# A minibinder for a SET domain methyltransferase

Our starting design is a 67-residue minibinder with three helices, modeled against a SET domain-containing protein-lysine N-methyltransferase from Verrucomicrobiota.

Target sequence: MLLIQARVQPSPIHGMGLFAVVPIPKGAPVWRFVTGFDQAFSPTQVAAWPETAQAHVRWFGFISRETGQIILSGDTACFMNHAADPNTGAPPDVRLPVTTVALRDIRAGEEITCDYHAFDDDAERKLGRGDGSAETNLL

Starting design: SQRFGKGVTAEEFVANFRATAQMMLSNPQYRESNLNILREKYEQSKDFDDAESRLYRELIEEAEAAQ

Predicted starting complex, target first:
């Protein structure tokens, strides 16, 4: 669940992106998993689903590097674009009940970004090859 | 089409978010808490009057009409 006010808008990075509505201070909580609002599925559960349902979670979800579960956010968090120098990332204190915090002050109207390699086991497929090739494989 | 990096159209955005929202509103245990989250998201976004804010309103109205 997004813990900040964000808006989906056209992005100069790729297609649609996620943008701050109000200033987000450094260290502010940005995202955490909220049971019942966000969904977590085992790979075994998803493998038994109809093909269209599997396609949906592969497109809009991510594969947690920590748990191996397929996560589907209950809101627009799936529109957060990747950057190599992101403005969000892991909390400085792992005891915090949040997965993602602001790494620096984020201005109103600034795009919110994360490093897909840090949390998504499907990051290489989504971002393409490390040689800069565009990634277009969707199921 | 340019789909990677969340390069979806406005129509694809609405379709994806509607499907996701319907999953979280279908669980009786979390339905009311999730509906309150959608109401808060609508109140924060309603002045933009965009595809996202209108979708929140539609989902809230559909859920309230079903009660």
């Amino acid at each position: 669940m997004l813990l900040i006010q964000a808006r989906v808008q056209p992005s100069p990075i790729h297609g649609m992106g996620l943008f701050a509505v109000v200033p987000i201070p450094k260290g502010a909580p940005v995202w955490r998993f909220v049971t019942g609002f966000d969904q977590a599925f085992s790979p075994t559960q998803v493998a038994a689903w109809p093909e269209t349902a599997q396609a949906h979670v592969r497109w809009f979800g991510f594969i947690s590097r920590e748990t191996g579960q397929i996560i589907l956010s209950g809101d627009t968090a799936c529109f957060m674009n990747h950057a190599a120098d992101p403005n969000t990332g892991a909390p400085p204190d792992v005891r915090l009940p949040v997965t993602t915090v602001a790494l620096r002050d984020i201005r109103a109207g600034e795009e919110i970004t994360c490093d897909y390699h840090a949390f998504d086991d499907d990051a290489e497929r989504k971002l393409g090859r490390g040689d800069g090739s565009a990634e277009t494989n969707l199921l | 089409s340019q789909r990677f990096g969340k390069g979806v159209t406005a129509e694809e955005f609405v379709a994806n978010f509607r499907a996701t929202a319907q999953m979280m509103l279908s669980n009786p245990q979390y339905r009311e808490s999730n509906l309150n989250i959608l109401r808060e998201k609508y109140e924060q976004s309603k002045d933009f009057d965009d595809a996202e804010s209108r979708l929140y309103r539609e989902l809230i109205e559909e859920a309230e009409a079903a009660q």

The binder's opening loop lies near target W59. Its first helix covers target H56, F60 and the stretch from L72 to F79, while its second runs from target G36 and F37 toward R7. Every structure here is a computed model, and every binding outcome a prediction drawn from such models.

We compare each variant with the incumbent, the best design so far. Mutations are always in the binder.

## 1. A19M

We begin in the first helix, where A19 only grazes target H56. With methionine there, predicted binding is improved, and this variant becomes the incumbent. M19 rests against target A53 and H56, so the longer nonpolar side chain probably covers surface that alanine cannot reach.

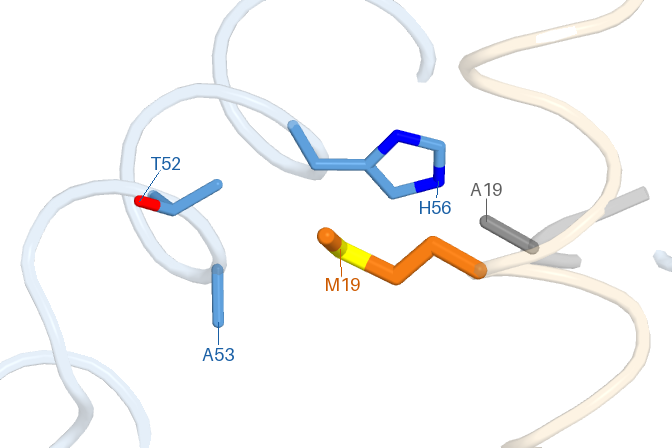
A19M beside target T52, A53 and H56, with the old side chain gray, the new one orange and target residues blue. Each close-up shows one of several predicted models, with close polar atoms joined by dashes; the text goes by what most predictions agree on, which may be fewer bonds.

## 2. I37F

In the second helix, I37 sits against target M1 and F37. Phenylalanine is expected to reduce affinity, so isoleucine stays. The ring keeps both partners, but the binder shifts and its K41 loses packing against target D75. The extra bulk may be hard to accommodate.

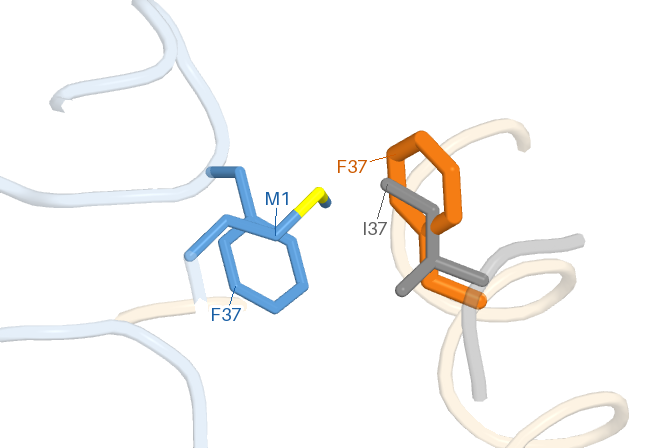
I37F with target M1 and F37.

## 3. V8K

Binder V8, in the opening loop, contacts target W59, F60 and F79. The lysine variant is predicted to bind more tightly and takes over as incumbent. Yet K8 merely brushes target G15 and M16. Binder F13 gains target V8, and F17 trades target G74 for T76, but these contacts offer no clear explanation.

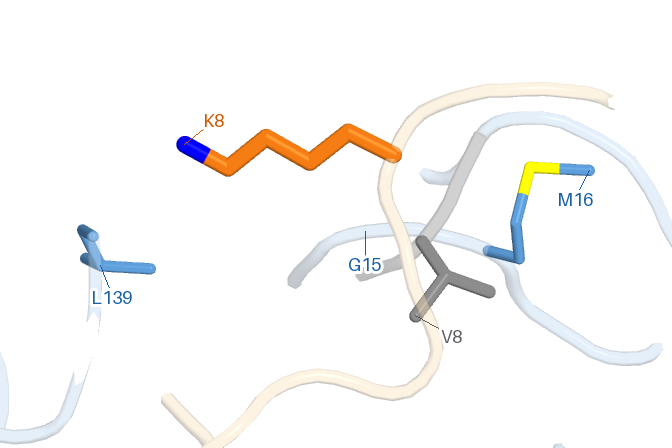
V8K near target G15, M16 and L139, with the old binder overlaid on the new pose.

## 4. F48W

F48, in the second helix, lies on target R7 and V21. Tryptophan leaves predicted binding essentially unchanged, and the incumbent stands. The larger ring meets the same two residues, apparently adding little.

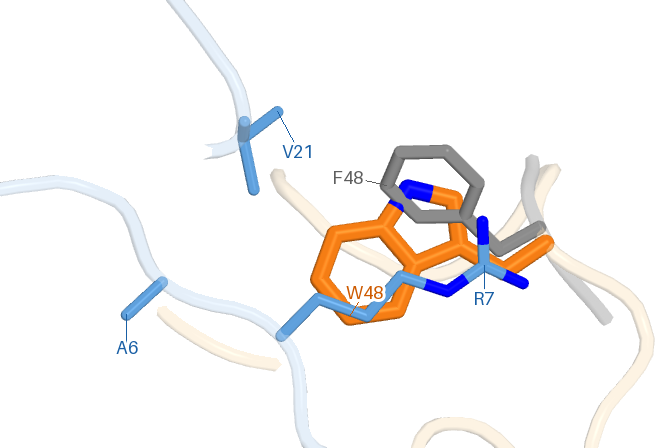
F48W with target A6, R7 and V21.

## 5. Y30L

Earlier in that helix, Y30 covers target T35 and G36. The leucine variant is far inferior by the score and is dropped. L30 retains only G36, the binder moves, and its T20 loses a hydrogen bond to target H56. A flat ring probably suits this glycine-containing loop better than a shorter, branched chain.

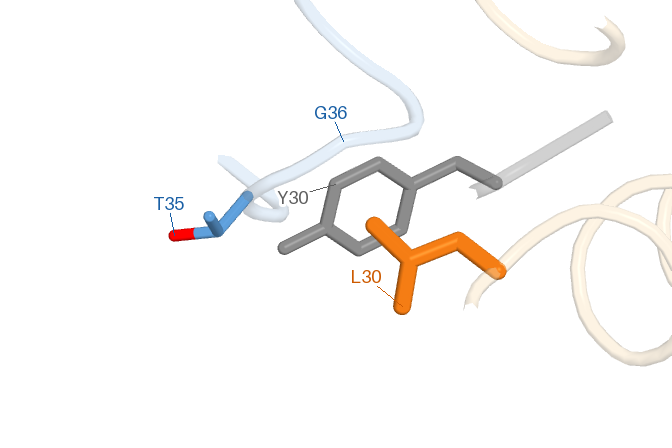
Y30L with target T35 and G36.

## 6. Q2F + K6F + M23K

Now we change three residues together. In the opening loop, Q2 skims target M80, Y116 and N137, while K6 lies along target F60, C78 and F79 and hydrogen-bonds to Y116. M23, in the first helix, contacts target V57.

Predicted binding is sharply reduced, and we keep the incumbent. In a shifted pose, F2 grazes target H14, F6 meets target Y116 and K126, and K23 hardly reaches target Q39. The lost hydrogen bond or the charge replacing a nonpolar contact could matter, but we cannot separate them.

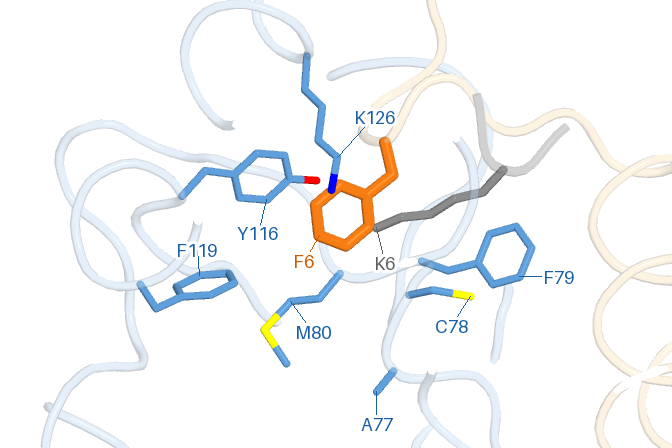
K6F near target F79, Y116 and K126, with the old binder overlaid on the new pose.

## 7. N16T + F17E + E52Y

In the first helix, N16 touches target F60, and F17 rests on target D75 and T76. E52, in the third, contacts target V8 and hydrogen-bonds to its backbone.

This variant is predicted to bind much more weakly and is set aside. The binder shifts, with T16 still on target F60, Y52 against target V8 and F79 without the hydrogen bond, and E17 barely engaged. Placing a negative charge near target D75 is one plausible cause.

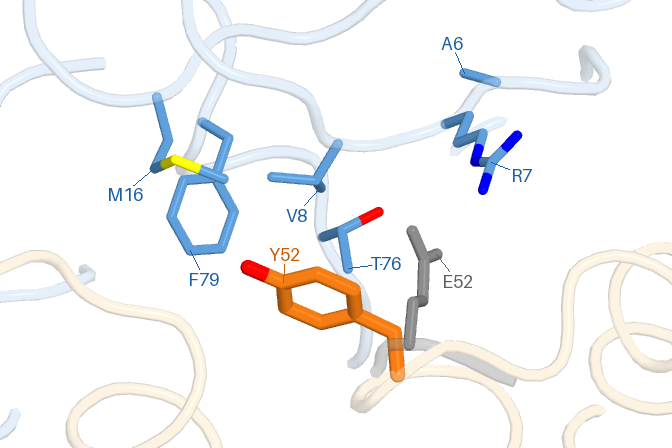
E52Y with target R7, V8 and F79.

## 8. K8V + N16T + S33A

Here K8 starts out brushing target G15 and M16, N16 touches target F60, and S33, in the second helix, has no stable partner. Together, the mutations are expected to enhance affinity, and all three go forward.

The restored V8 forms a backbone-to-backbone hydrogen bond with target M16. Both it and T16 contact target F60 and F79, while A33 stays off the interface. Better coverage of these aromatics may help, but no single mutation earns the credit, especially since lysine previously outperformed valine.

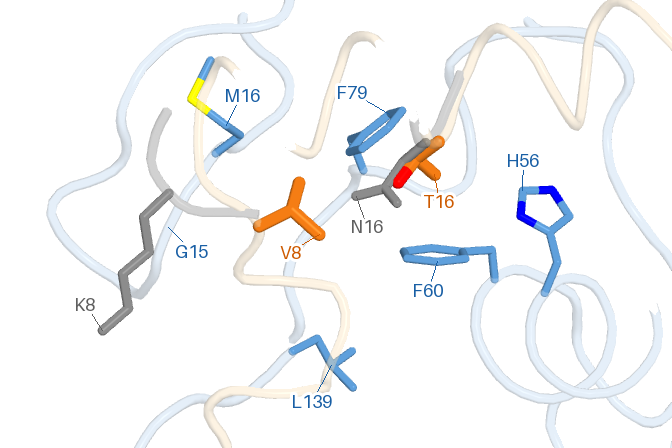
K8V + N16T with target M16, F60 and F79.

## 9. F17N

We return to F17, lying on target D75 and T76. Asparagine greatly reduces predicted binding, so we retain phenylalanine. N17 makes only glancing contacts, the binder shifts, and its V8 loses the bond to target M16. As with glutamate earlier, a smaller polar group seems unable to replace the ring's packing.

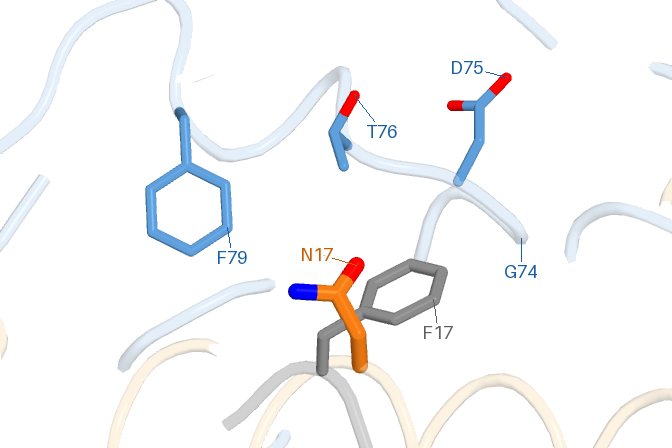
F17N with target D75, T76 and F79.

## 10. M23W + N34L + F48Y

M23 now contacts target H56 and V57. N34, in the second helix, touches target F37 and hydrogen-bonds to the backbone of G36, while F48 covers target R7 and V21.

The combination is far inferior by the score and goes no further. The model cannot place this binder reliably, so we have no new contacts to interpret. Leucine cannot supply asparagine's side-chain hydrogen bond, and tryptophan might crowd its site, but both explanations are conjecture.

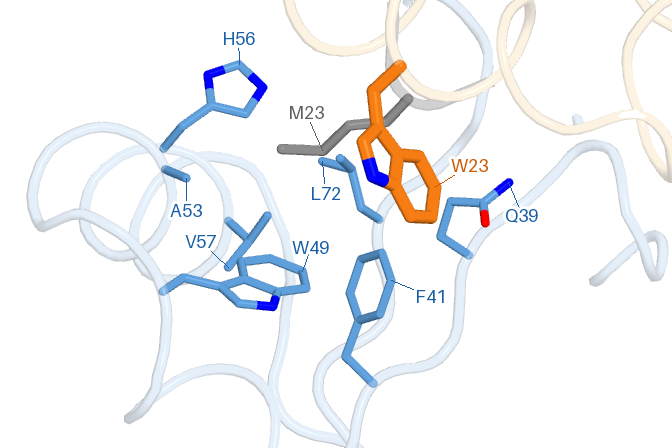
M23W near target H56 and V57, with the variant overlaid on the earlier design's pose.

## 11. K41R

K41, in the second helix, forms a salt bridge with target D75. With arginine, predicted binding is about the same, and lysine stays. R41 preserves the bridge and adds a hydrogen bond to the backbone of target L2, while binder M23 loses target H56. Either positive side chain appears to serve.

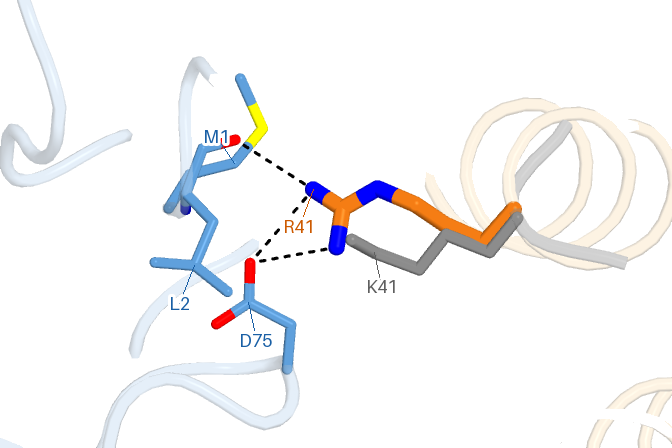
K41R with target M1, L2 and D75.

## 12. F4M

Back in the opening loop, F4 leans on target W59. Methionine is expected to have little effect on affinity, and the incumbent remains. M4 instead meets target I13 and H82, with backbone hydrogen bonds to H14 and H82, while binder R3 takes over W59. This loop seems to have comparable alternative arrangements.

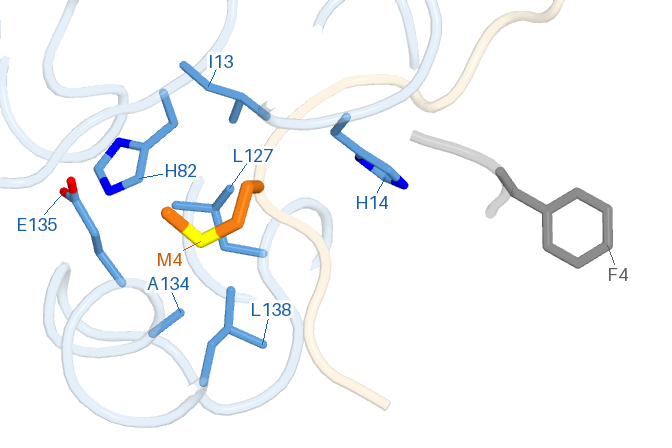
F4M near target I13, H14 and H82, with the old binder overlaid on the new pose.

## 13. F48Y

Next, F48, on target R7 and V21, becomes tyrosine alone. Predicted binding is practically unchanged, so we keep phenylalanine. Y48 holds R7, though not V21. This tolerance suggests that the setback in variant 10 involved the other mutations.

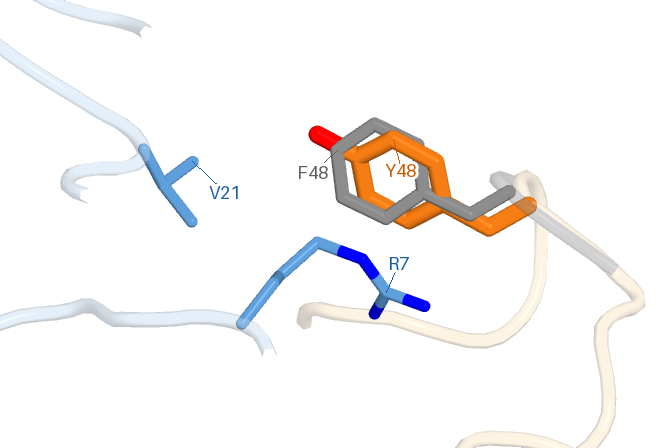
F48Y with target R7 and V21.

## 14. T20Q

In the first helix, T20 hydrogen-bonds to target H56 and sits against G74. The glutamine variant is predicted to bind more weakly and is not kept. Q20 reaches target L72 and bonds to the backbone of S73 and D75, giving up both original contacts. Those new bonds apparently do not compensate for threonine's compact fit.

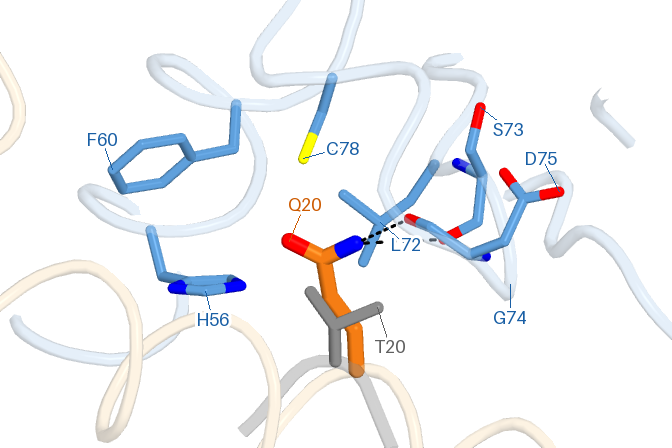
T20Q with target H56, L72, S73, G74 and D75.

## 15. M19G

Its neighbor M19 currently rests on target T52 and H56. Glycine is expected to reduce affinity substantially, so methionine stays. G19 has no lasting contact, the binder shifts, and its K6 and V8 lose interactions too. Glycine removes the packing and may also destabilize the helix.

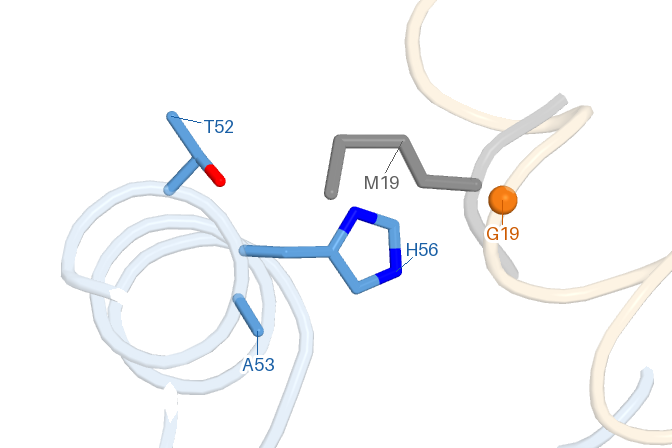
M19G with target T52, A53 and H56.

## 16. V8I

Binder V8 contacts target F60 and F79 and shares a backbone hydrogen bond with M16. Isoleucine is inferior by the score, leaving the incumbent in place. I8 keeps only F79, and binder K6 loses target Y116. In this loop arrangement, even one extra carbon may disturb the fit.

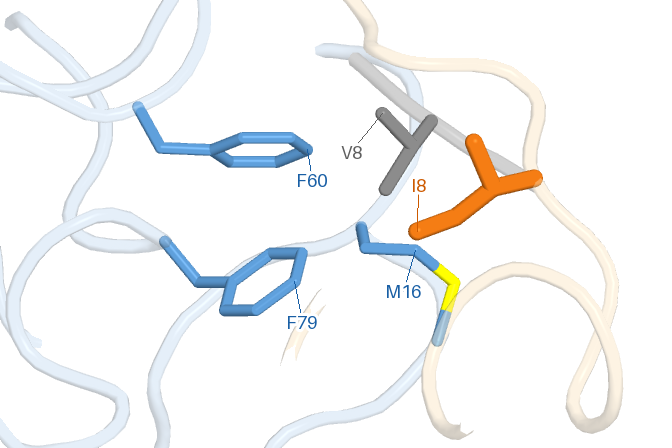
V8I with target M16, F60 and F79.

## 17. R3N + T20D + F48I

R3, in the opening loop, grazes target H14. T20 engages target H56 and G74, and F48 covers target R7 and V21.

Predicted binding falls steeply, and the incumbent holds. In a shifted pose, N3 makes only faint contacts, D20 keeps the bond to target H56 but trades G74 for L72, and I48 retains just target R7. A negative charge near target D75 or the missing ring could contribute, but neither is tested alone.

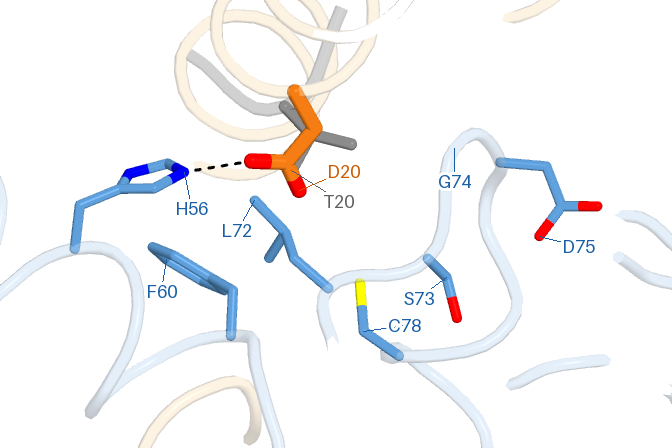
T20D with target H56, L72, G74 and D75.

## The resulting design

The best design overall is variant 8, predicted to bind far more tightly than the start, with a confidently modeled interface. It carries N16T + A19M + S33A, with position 8 back at valine.

Final design: SQRFGKGVTAEEFVATFRMTAQMMLSNPQYREANLNILREKYEQSKDFDDAESRLYRELIEEAEAAQ

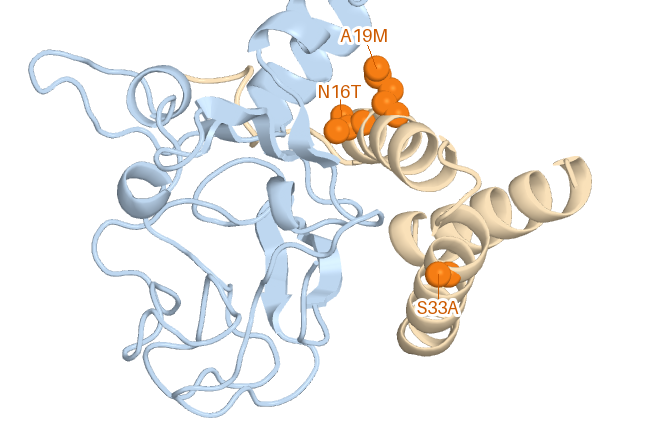
The final complex, with the target pale blue, the binder pale orange and side chains that differ from the start as orange spheres.

## What this target wants

Along the first helix, the predictions favor an aromatic ring at position 17 against target D75 and T76, methionine at 19 over H56, and compact threonine at 20 bonding to that histidine. Binder V8 and T16 cover target F60 and F79, although their support comes from a combined change.

Along the second helix, they favor tyrosine at 30 over target T35 and G36, isoleucine at 37, and lysine or arginine at 41 opposite target D75. Position 48 accepts all three aromatics tried against target R7, and loop position 4 tolerates methionine. Binder K6, M23, N34 and E52 also contribute contacts, but were changed only in groups.

The predictions argue against smaller polar residues at 17, glycine at 19, leucine at 30, glutamine at 20, phenylalanine at 37 and isoleucine at 8. More tentatively, they also discourage acidic side chains near target D75.